The binder, an antibody Fv, covered a mostly helical surface of a bacterial cytochrome c, where a stretch in the first part of the chain lay beside the C-terminal helix and tail. Arginine, lysine and glutamate side chains were interspersed there with small polar and aliphatic ones. Nothing was measured: every structure and effect described here came from computational prediction.

The target sequence, possibly one domain of a larger protein, was: MRSRLAWMTLATWLLFSGCGGPDADLPAHYRHLTVPAELLTSRVARERGRALFLRHCAICHGVHADGRGIRSEGLDPAPMDFTNPEFSKSVSPRRVFYWIRNGVPGTAMPAWKIFSDRETWELAAYVLSVGKAQR

The starting design was: VH: EVQLVESGGGLVQPGGSLRLSCAASGFTIDDYLMHWVRQAPGKGLEWVASILPSLGVASYADSVKGRFTISADTSKNTAYLQMNSLRAEDTAVYYCARPAGPFGSPIDDIWAYWGQGTLVTVSS VL: DIQMTQSPSSLSASVGDRVTITCRASQSIGSYLAWYQQKPGKAPKLLIYSASSLQSGVPSRFSGSRSGTDFTLTISSLQPEDFATYYCQQLYTAPYTFGQGTKVEIK

Residues are numbered sequentially along each chain, not by an antibody scheme. Binder residues are marked heavy-chain or light-chain, and all others belong to the target. Each variant was compared with its parent, the best design up to that point.

Within the binder, heavy-chain L55→F with D108→S decreased predicted affinity for the target. In the parent, heavy-chain L55 in CDR-H2 lay against L128 and K132, and heavy-chain D108 in CDR-H3 formed salt bridges with R43 and R46. The variant could not be placed reliably on the target. Serine lacks the charge to pair with arginine, and phenylalanine may have been too bulky for the leucine site, but the two effects could not be separated.

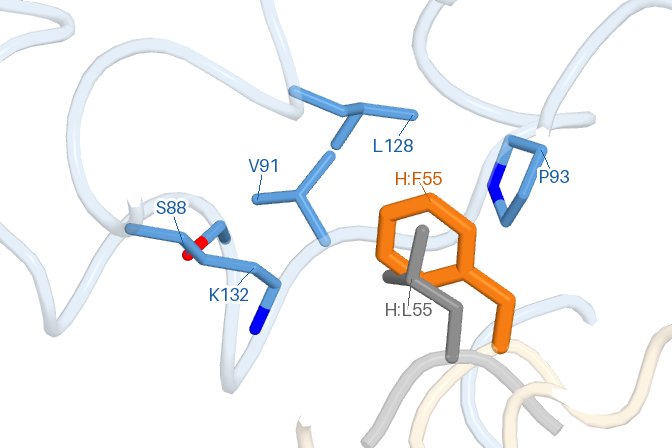
Heavy-chain L55→F near target L128 and K132, with the old side chain in gray, the new one in orange and target residues in blue. These views use one predicted model apiece and draw its polar contacts as dashes; the text follows the consensus of the predictions, so the two can differ.

For heavy-chain S59→R with light-chain A94→H, the prediction was a large loss in affinity. Both original side chains, in CDR-H2 and CDR-L3 respectively, were small and rested against E38. Arginine and histidine might seem suitable partners for a glutamate, yet the model found no dependable binding mode. Crowding by one or both probably outweighed any attraction.

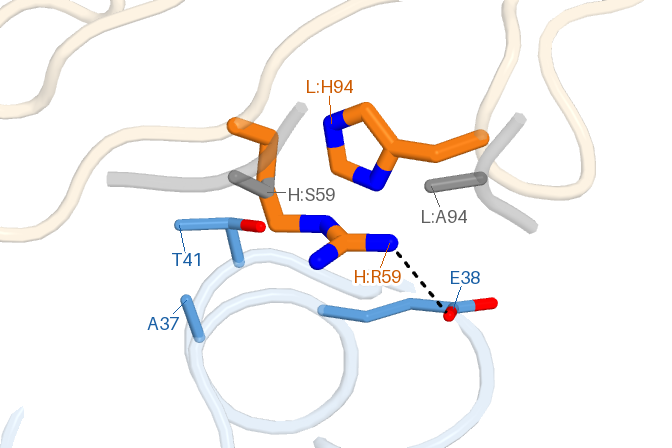
Heavy-chain S59→R and light-chain A94→H with target A37, E38 and T41.

Versus the parent, heavy-chain G104→L was predicted to bind far worse. This CDR-H3 glycine only grazed R46, S129 and A133, and with leucine the placement of the Fv became uncertain. The loop may have had no room for a large side chain, or may have needed a backbone conformation that glycine adopts most easily.

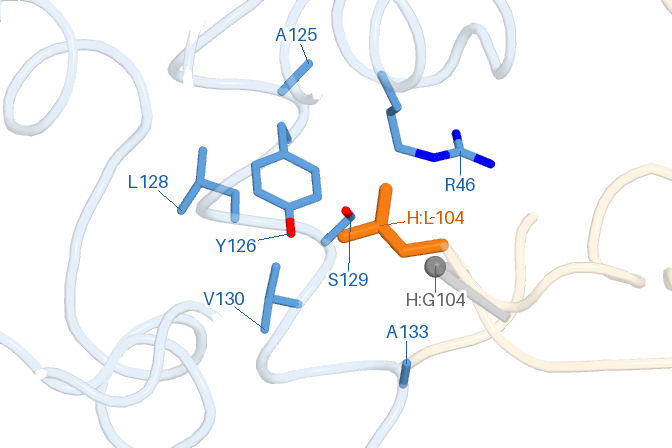
Heavy-chain G104→L, overlaid on the parent's pose, with target R46, S129 and A133.

Heavy-chain F103→S with G104→S sharply decreased computed affinity. The phenylalanine had nestled among T41, R46, S129 and K132, spanning both segments of the target surface, and the variant had no well-defined pose. Serine would leave most of that space empty, although loss of the neighboring glycine could also have contributed.

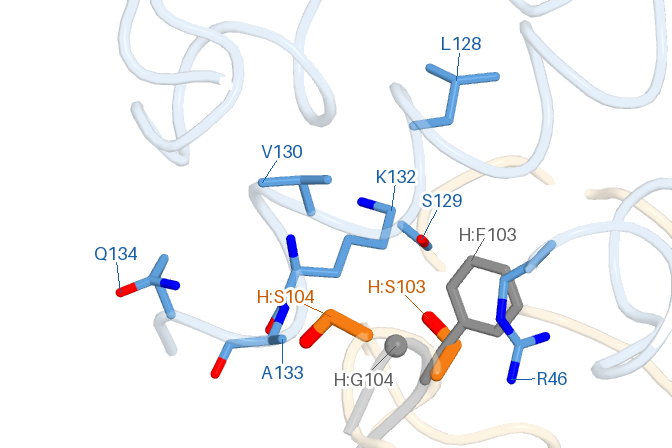
Heavy-chain F103→S and G104→S, overlaid on the parent's pose, with target R46, S129, K132 and A133.

The modelled result for heavy-chain P106→R was no real difference in affinity. This CDR-H3 residue hydrogen-bonded to R43 through its backbone, and arginine kept that bond. A main-chain contact need not depend on the side chain, which plausibly explains why a positive charge was tolerated so near a target arginine.

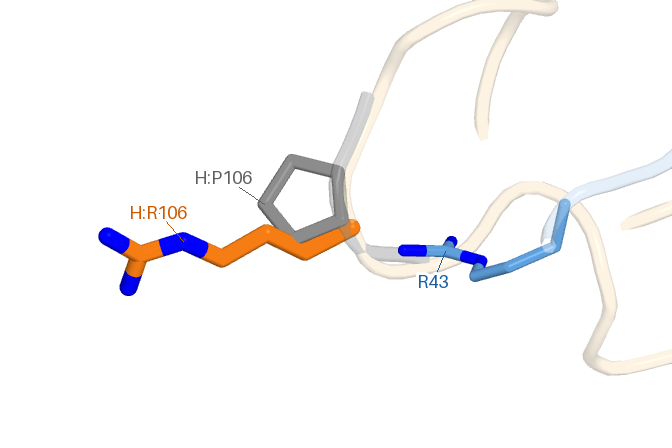
Heavy-chain P106→R beside target R43.

Relative to the parent, heavy-chain F103→Q was expected to bind much more weakly. The ring's contacts with T41, R46, S129 and K132 gave way to an unresolved binding mode. Because the adjacent glycine was intact, this variant isolated the phenylalanine. A flexible, polar amide was evidently a poor substitute for a flat ring lying against the aliphatic parts of arginine and lysine.

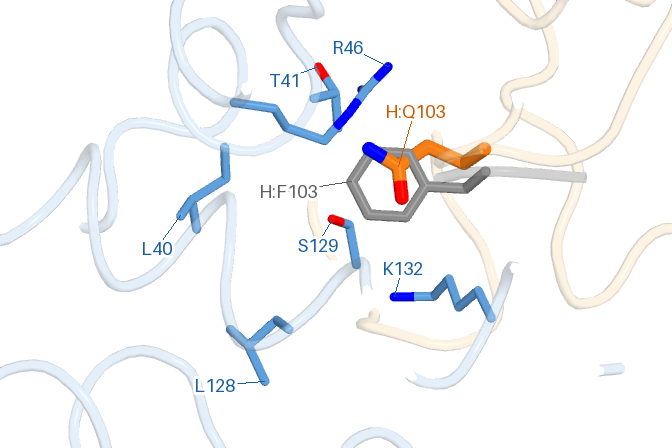
Heavy-chain F103→Q among target T41, R46, S129 and K132.

Heavy-chain S59→N with P106→E left predicted affinity essentially unaltered. Asparagine rested on E38 as serine had, and glutamate retained the backbone hydrogen bond to R43 without adding a salt bridge. Elsewhere, heavy-chain F103 gained contact with L40, and light-chain T93 hydrogen-bonded to E38, with no net benefit. Heavy-chain position 106 had thus accepted either charge.

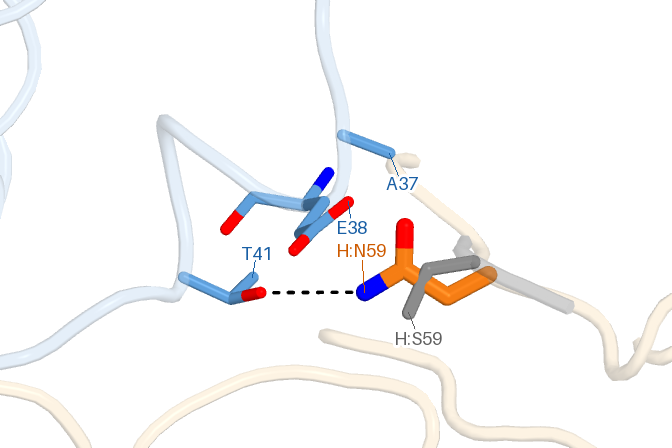
Heavy-chain S59→N with target A37, E38 and T41.

For heavy-chain P106→Y, the model indicated little or no change in affinity. Tyrosine only brushed R43 and the backbone hydrogen bond disappeared, while heavy-chain I107 came to lie against R135. Either the bond contributed little or the new contact offset its loss.

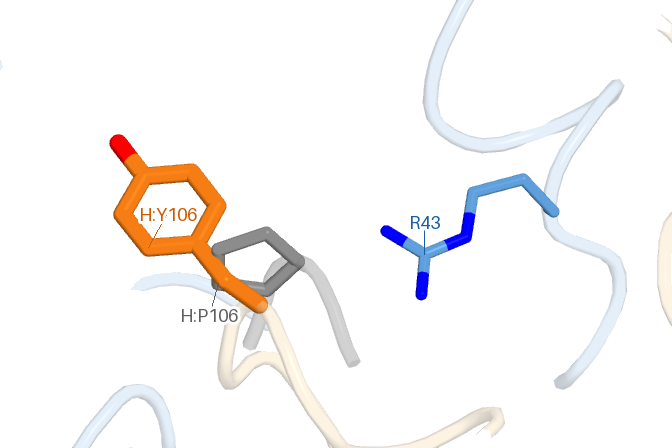
Heavy-chain P106→Y beside target R43.

Compared with the parent, heavy-chain F103→M was predicted to bind far worse. Methionine is hydrophobic and fairly large, but no reliable complex emerged in place of the one in which phenylalanine met T41, R46, S129 and K132. Together with the serine and glutamine variants, this suggested that the site needed the shape and rigidity of the ring as well as its nonpolar character.

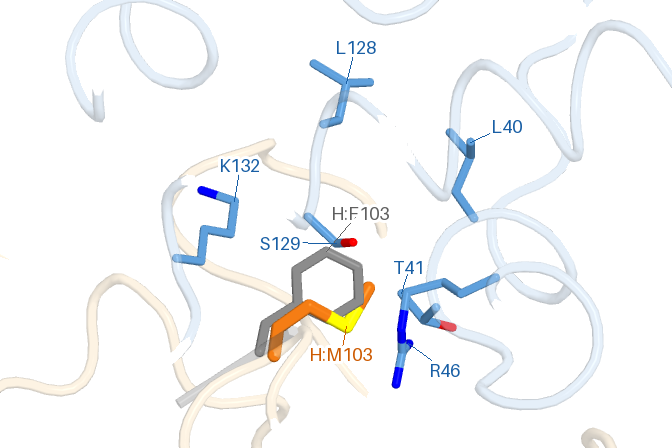
Heavy-chain F103→M among target T41, R46, S129 and K132.

Within the binder, heavy-chain L52→A increased predicted affinity, and this variant became the parent. The CDR-H2 leucine had pressed against T41, whereas alanine scarcely reached it, and heavy-chain D31 also lost its packing against K132. These contact changes did not explain the gain. The smaller side chain may have let the surrounding loops settle more comfortably.

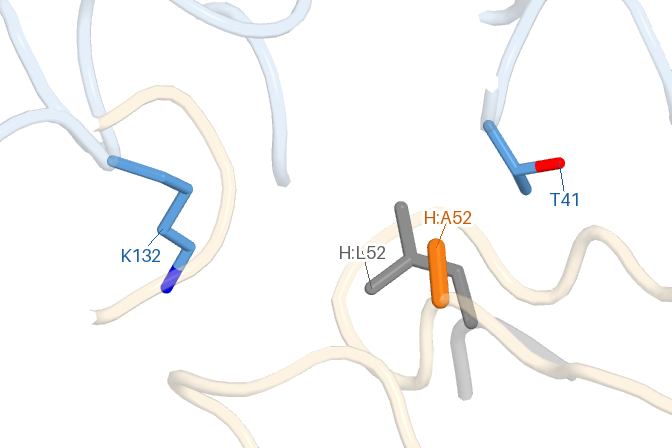
Heavy-chain L52→A with target T41 and K132.

The prediction for heavy-chain D30→E with light-chain A94→G was about the same affinity as the new parent. The CDR-H1 aspartate had no consistent partner, and the longer glutamate just reached K89. Glycine kept only a marginal contact with E38, where alanine had packed. The alanine's methyl group therefore appeared dispensable, at least in this combination.

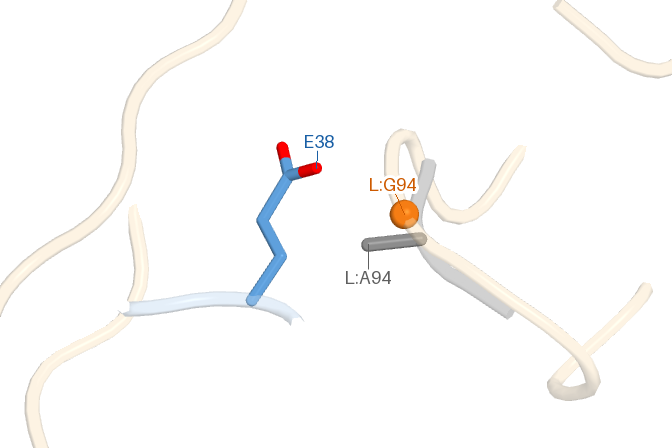
Light-chain A94→G beside target E38.

Versus the parent, heavy-chain S54→E with D109→Y was predicted to bind about equally well. In CDR-H2, serine had simply touched K132, whereas glutamate formed a salt bridge with it, hydrogen-bonded to S88 and lay against S88, K89 and K132. In CDR-H3, tyrosine preserved the aspartate's packing on R43 but gave up its salt bridge. A gain at one site may have cancelled a loss at the other, or both may have mattered little. Neither mutation was retained.

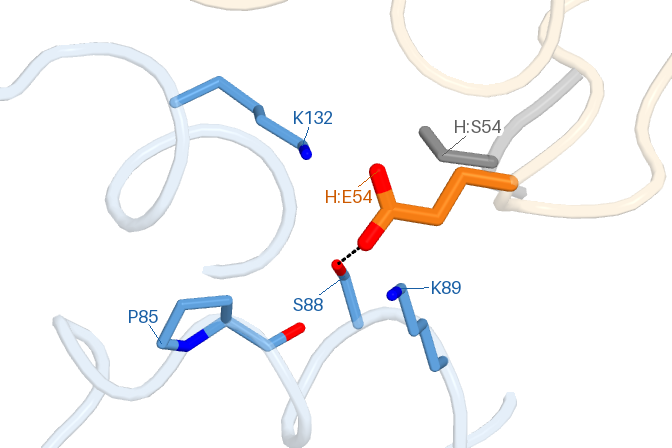
Heavy-chain S54→E with target S88, K89 and K132.

Heavy-chain A58→G with W111→F increased computed affinity, and both mutations were carried forward. The CDR-H2 residue only skimmed A37 before and after, and neither aromatic residue in CDR-H3 made a persistent target contact. The differences appeared elsewhere: heavy-chain S59 hydrogen-bonded to T41, heavy-chain D31 packed against R135, and heavy-chain K65 in the framework formed a salt bridge with E38. The benefit was probably indirect, through a shift in how the loops sat, and could not be assigned to either mutation.

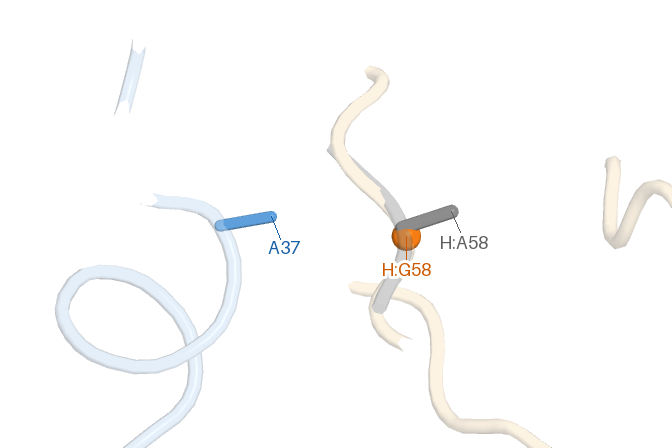
Heavy-chain A58→G beside target A37.

For heavy-chain G58→D with light-chain Y92→D, the model pointed to a large loss in affinity, so the parent was kept. The CDR-L3 tyrosine had covered V44 and hydrogen-bonded to R48. Aspartate made only glancing contact with S42 and V44 and did not pair with R48, while the heavy-chain aspartate remained at the fringe of A37. Heavy-chain S105 gained a backbone hydrogen bond to R46, but heavy-chain D30 and D31 lost their salt bridges to K132, and heavy-chain S59 its bond to T41. Replacing a ring with a short carboxylate beside a valine was a plausible cause, although either mutation could have disturbed the wider interface.

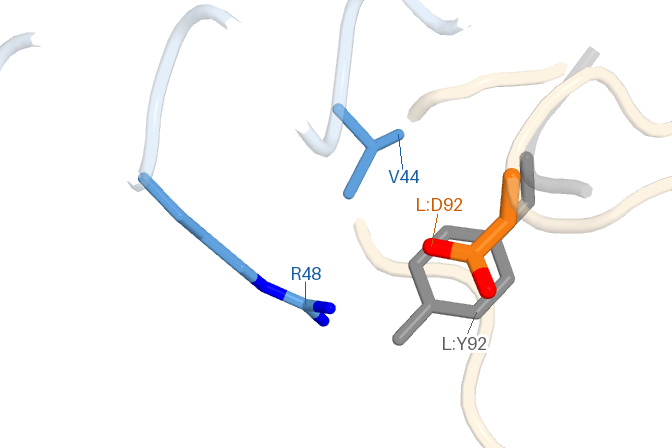
Light-chain Y92→D with target V44 and R48.

The best design carried heavy-chain L52→A, A58→G and W111→F. It was predicted to bind far better than the starting design, although its modelled interface was only moderately certain.

Its sequence was: VH: EVQLVESGGGLVQPGGSLRLSCAASGFTIDDYLMHWVRQAPGKGLEWVASIAPSLGVGSYADSVKGRFTISADTSKNTAYLQMNSLRAEDTAVYYCARPAGPFGSPIDDIFAYWGQGTLVTVSS VL: DIQMTQSPSSLSASVGDRVTITCRASQSIGSYLAWYQQKPGKAPKLLIYSASSLQSGVPSRFSGSRSGTDFTLTISSLQPEDFATYYCQQLYTAPYTFGQGTKVEIK

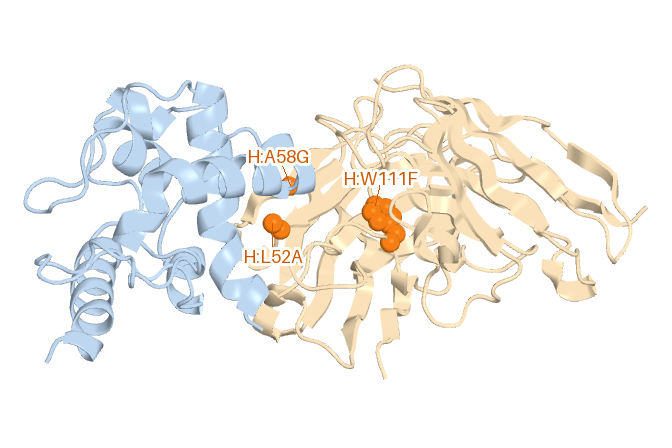
The final complex, with the target in pale blue, the binder in pale orange and side chains that differ from the start as orange spheres.

Overall, the predictions favored an aromatic ring at heavy-chain 103, seated among R46, S129 and K132 with a backbone hydrogen bond to A133, followed by glycine at 104. Acidic side chains met the target's basic residues: heavy-chain D30 and D31 at K132, D31 also at R135, D108 at R46 and D109 at R43, though the D109 bridge could be traded away in a paired mutation. Light-chain Y32 and Y92 covered V44 and hydrogen-bonded to E47 and R48 respectively. Aliphatic heavy-chain L33, L55 and V57 lay against T41, L128 and the A37–L40 patch respectively, while heavy-chain S59 bonded to T41 and K65 paired with E38.

The predictions also favored less bulk in supporting positions, with alanine at heavy-chain 52 and, as a pair, glycine at 58 and phenylalanine at 111. Heavy-chain 106 tolerated varied side chains without benefit. They disfavored non-aromatic replacements at heavy-chain 103, leucine at 104 and large side chains introduced together around E38. The combinations that removed the heavy-chain D108 charge or the light-chain Y92 ring were likewise disfavored.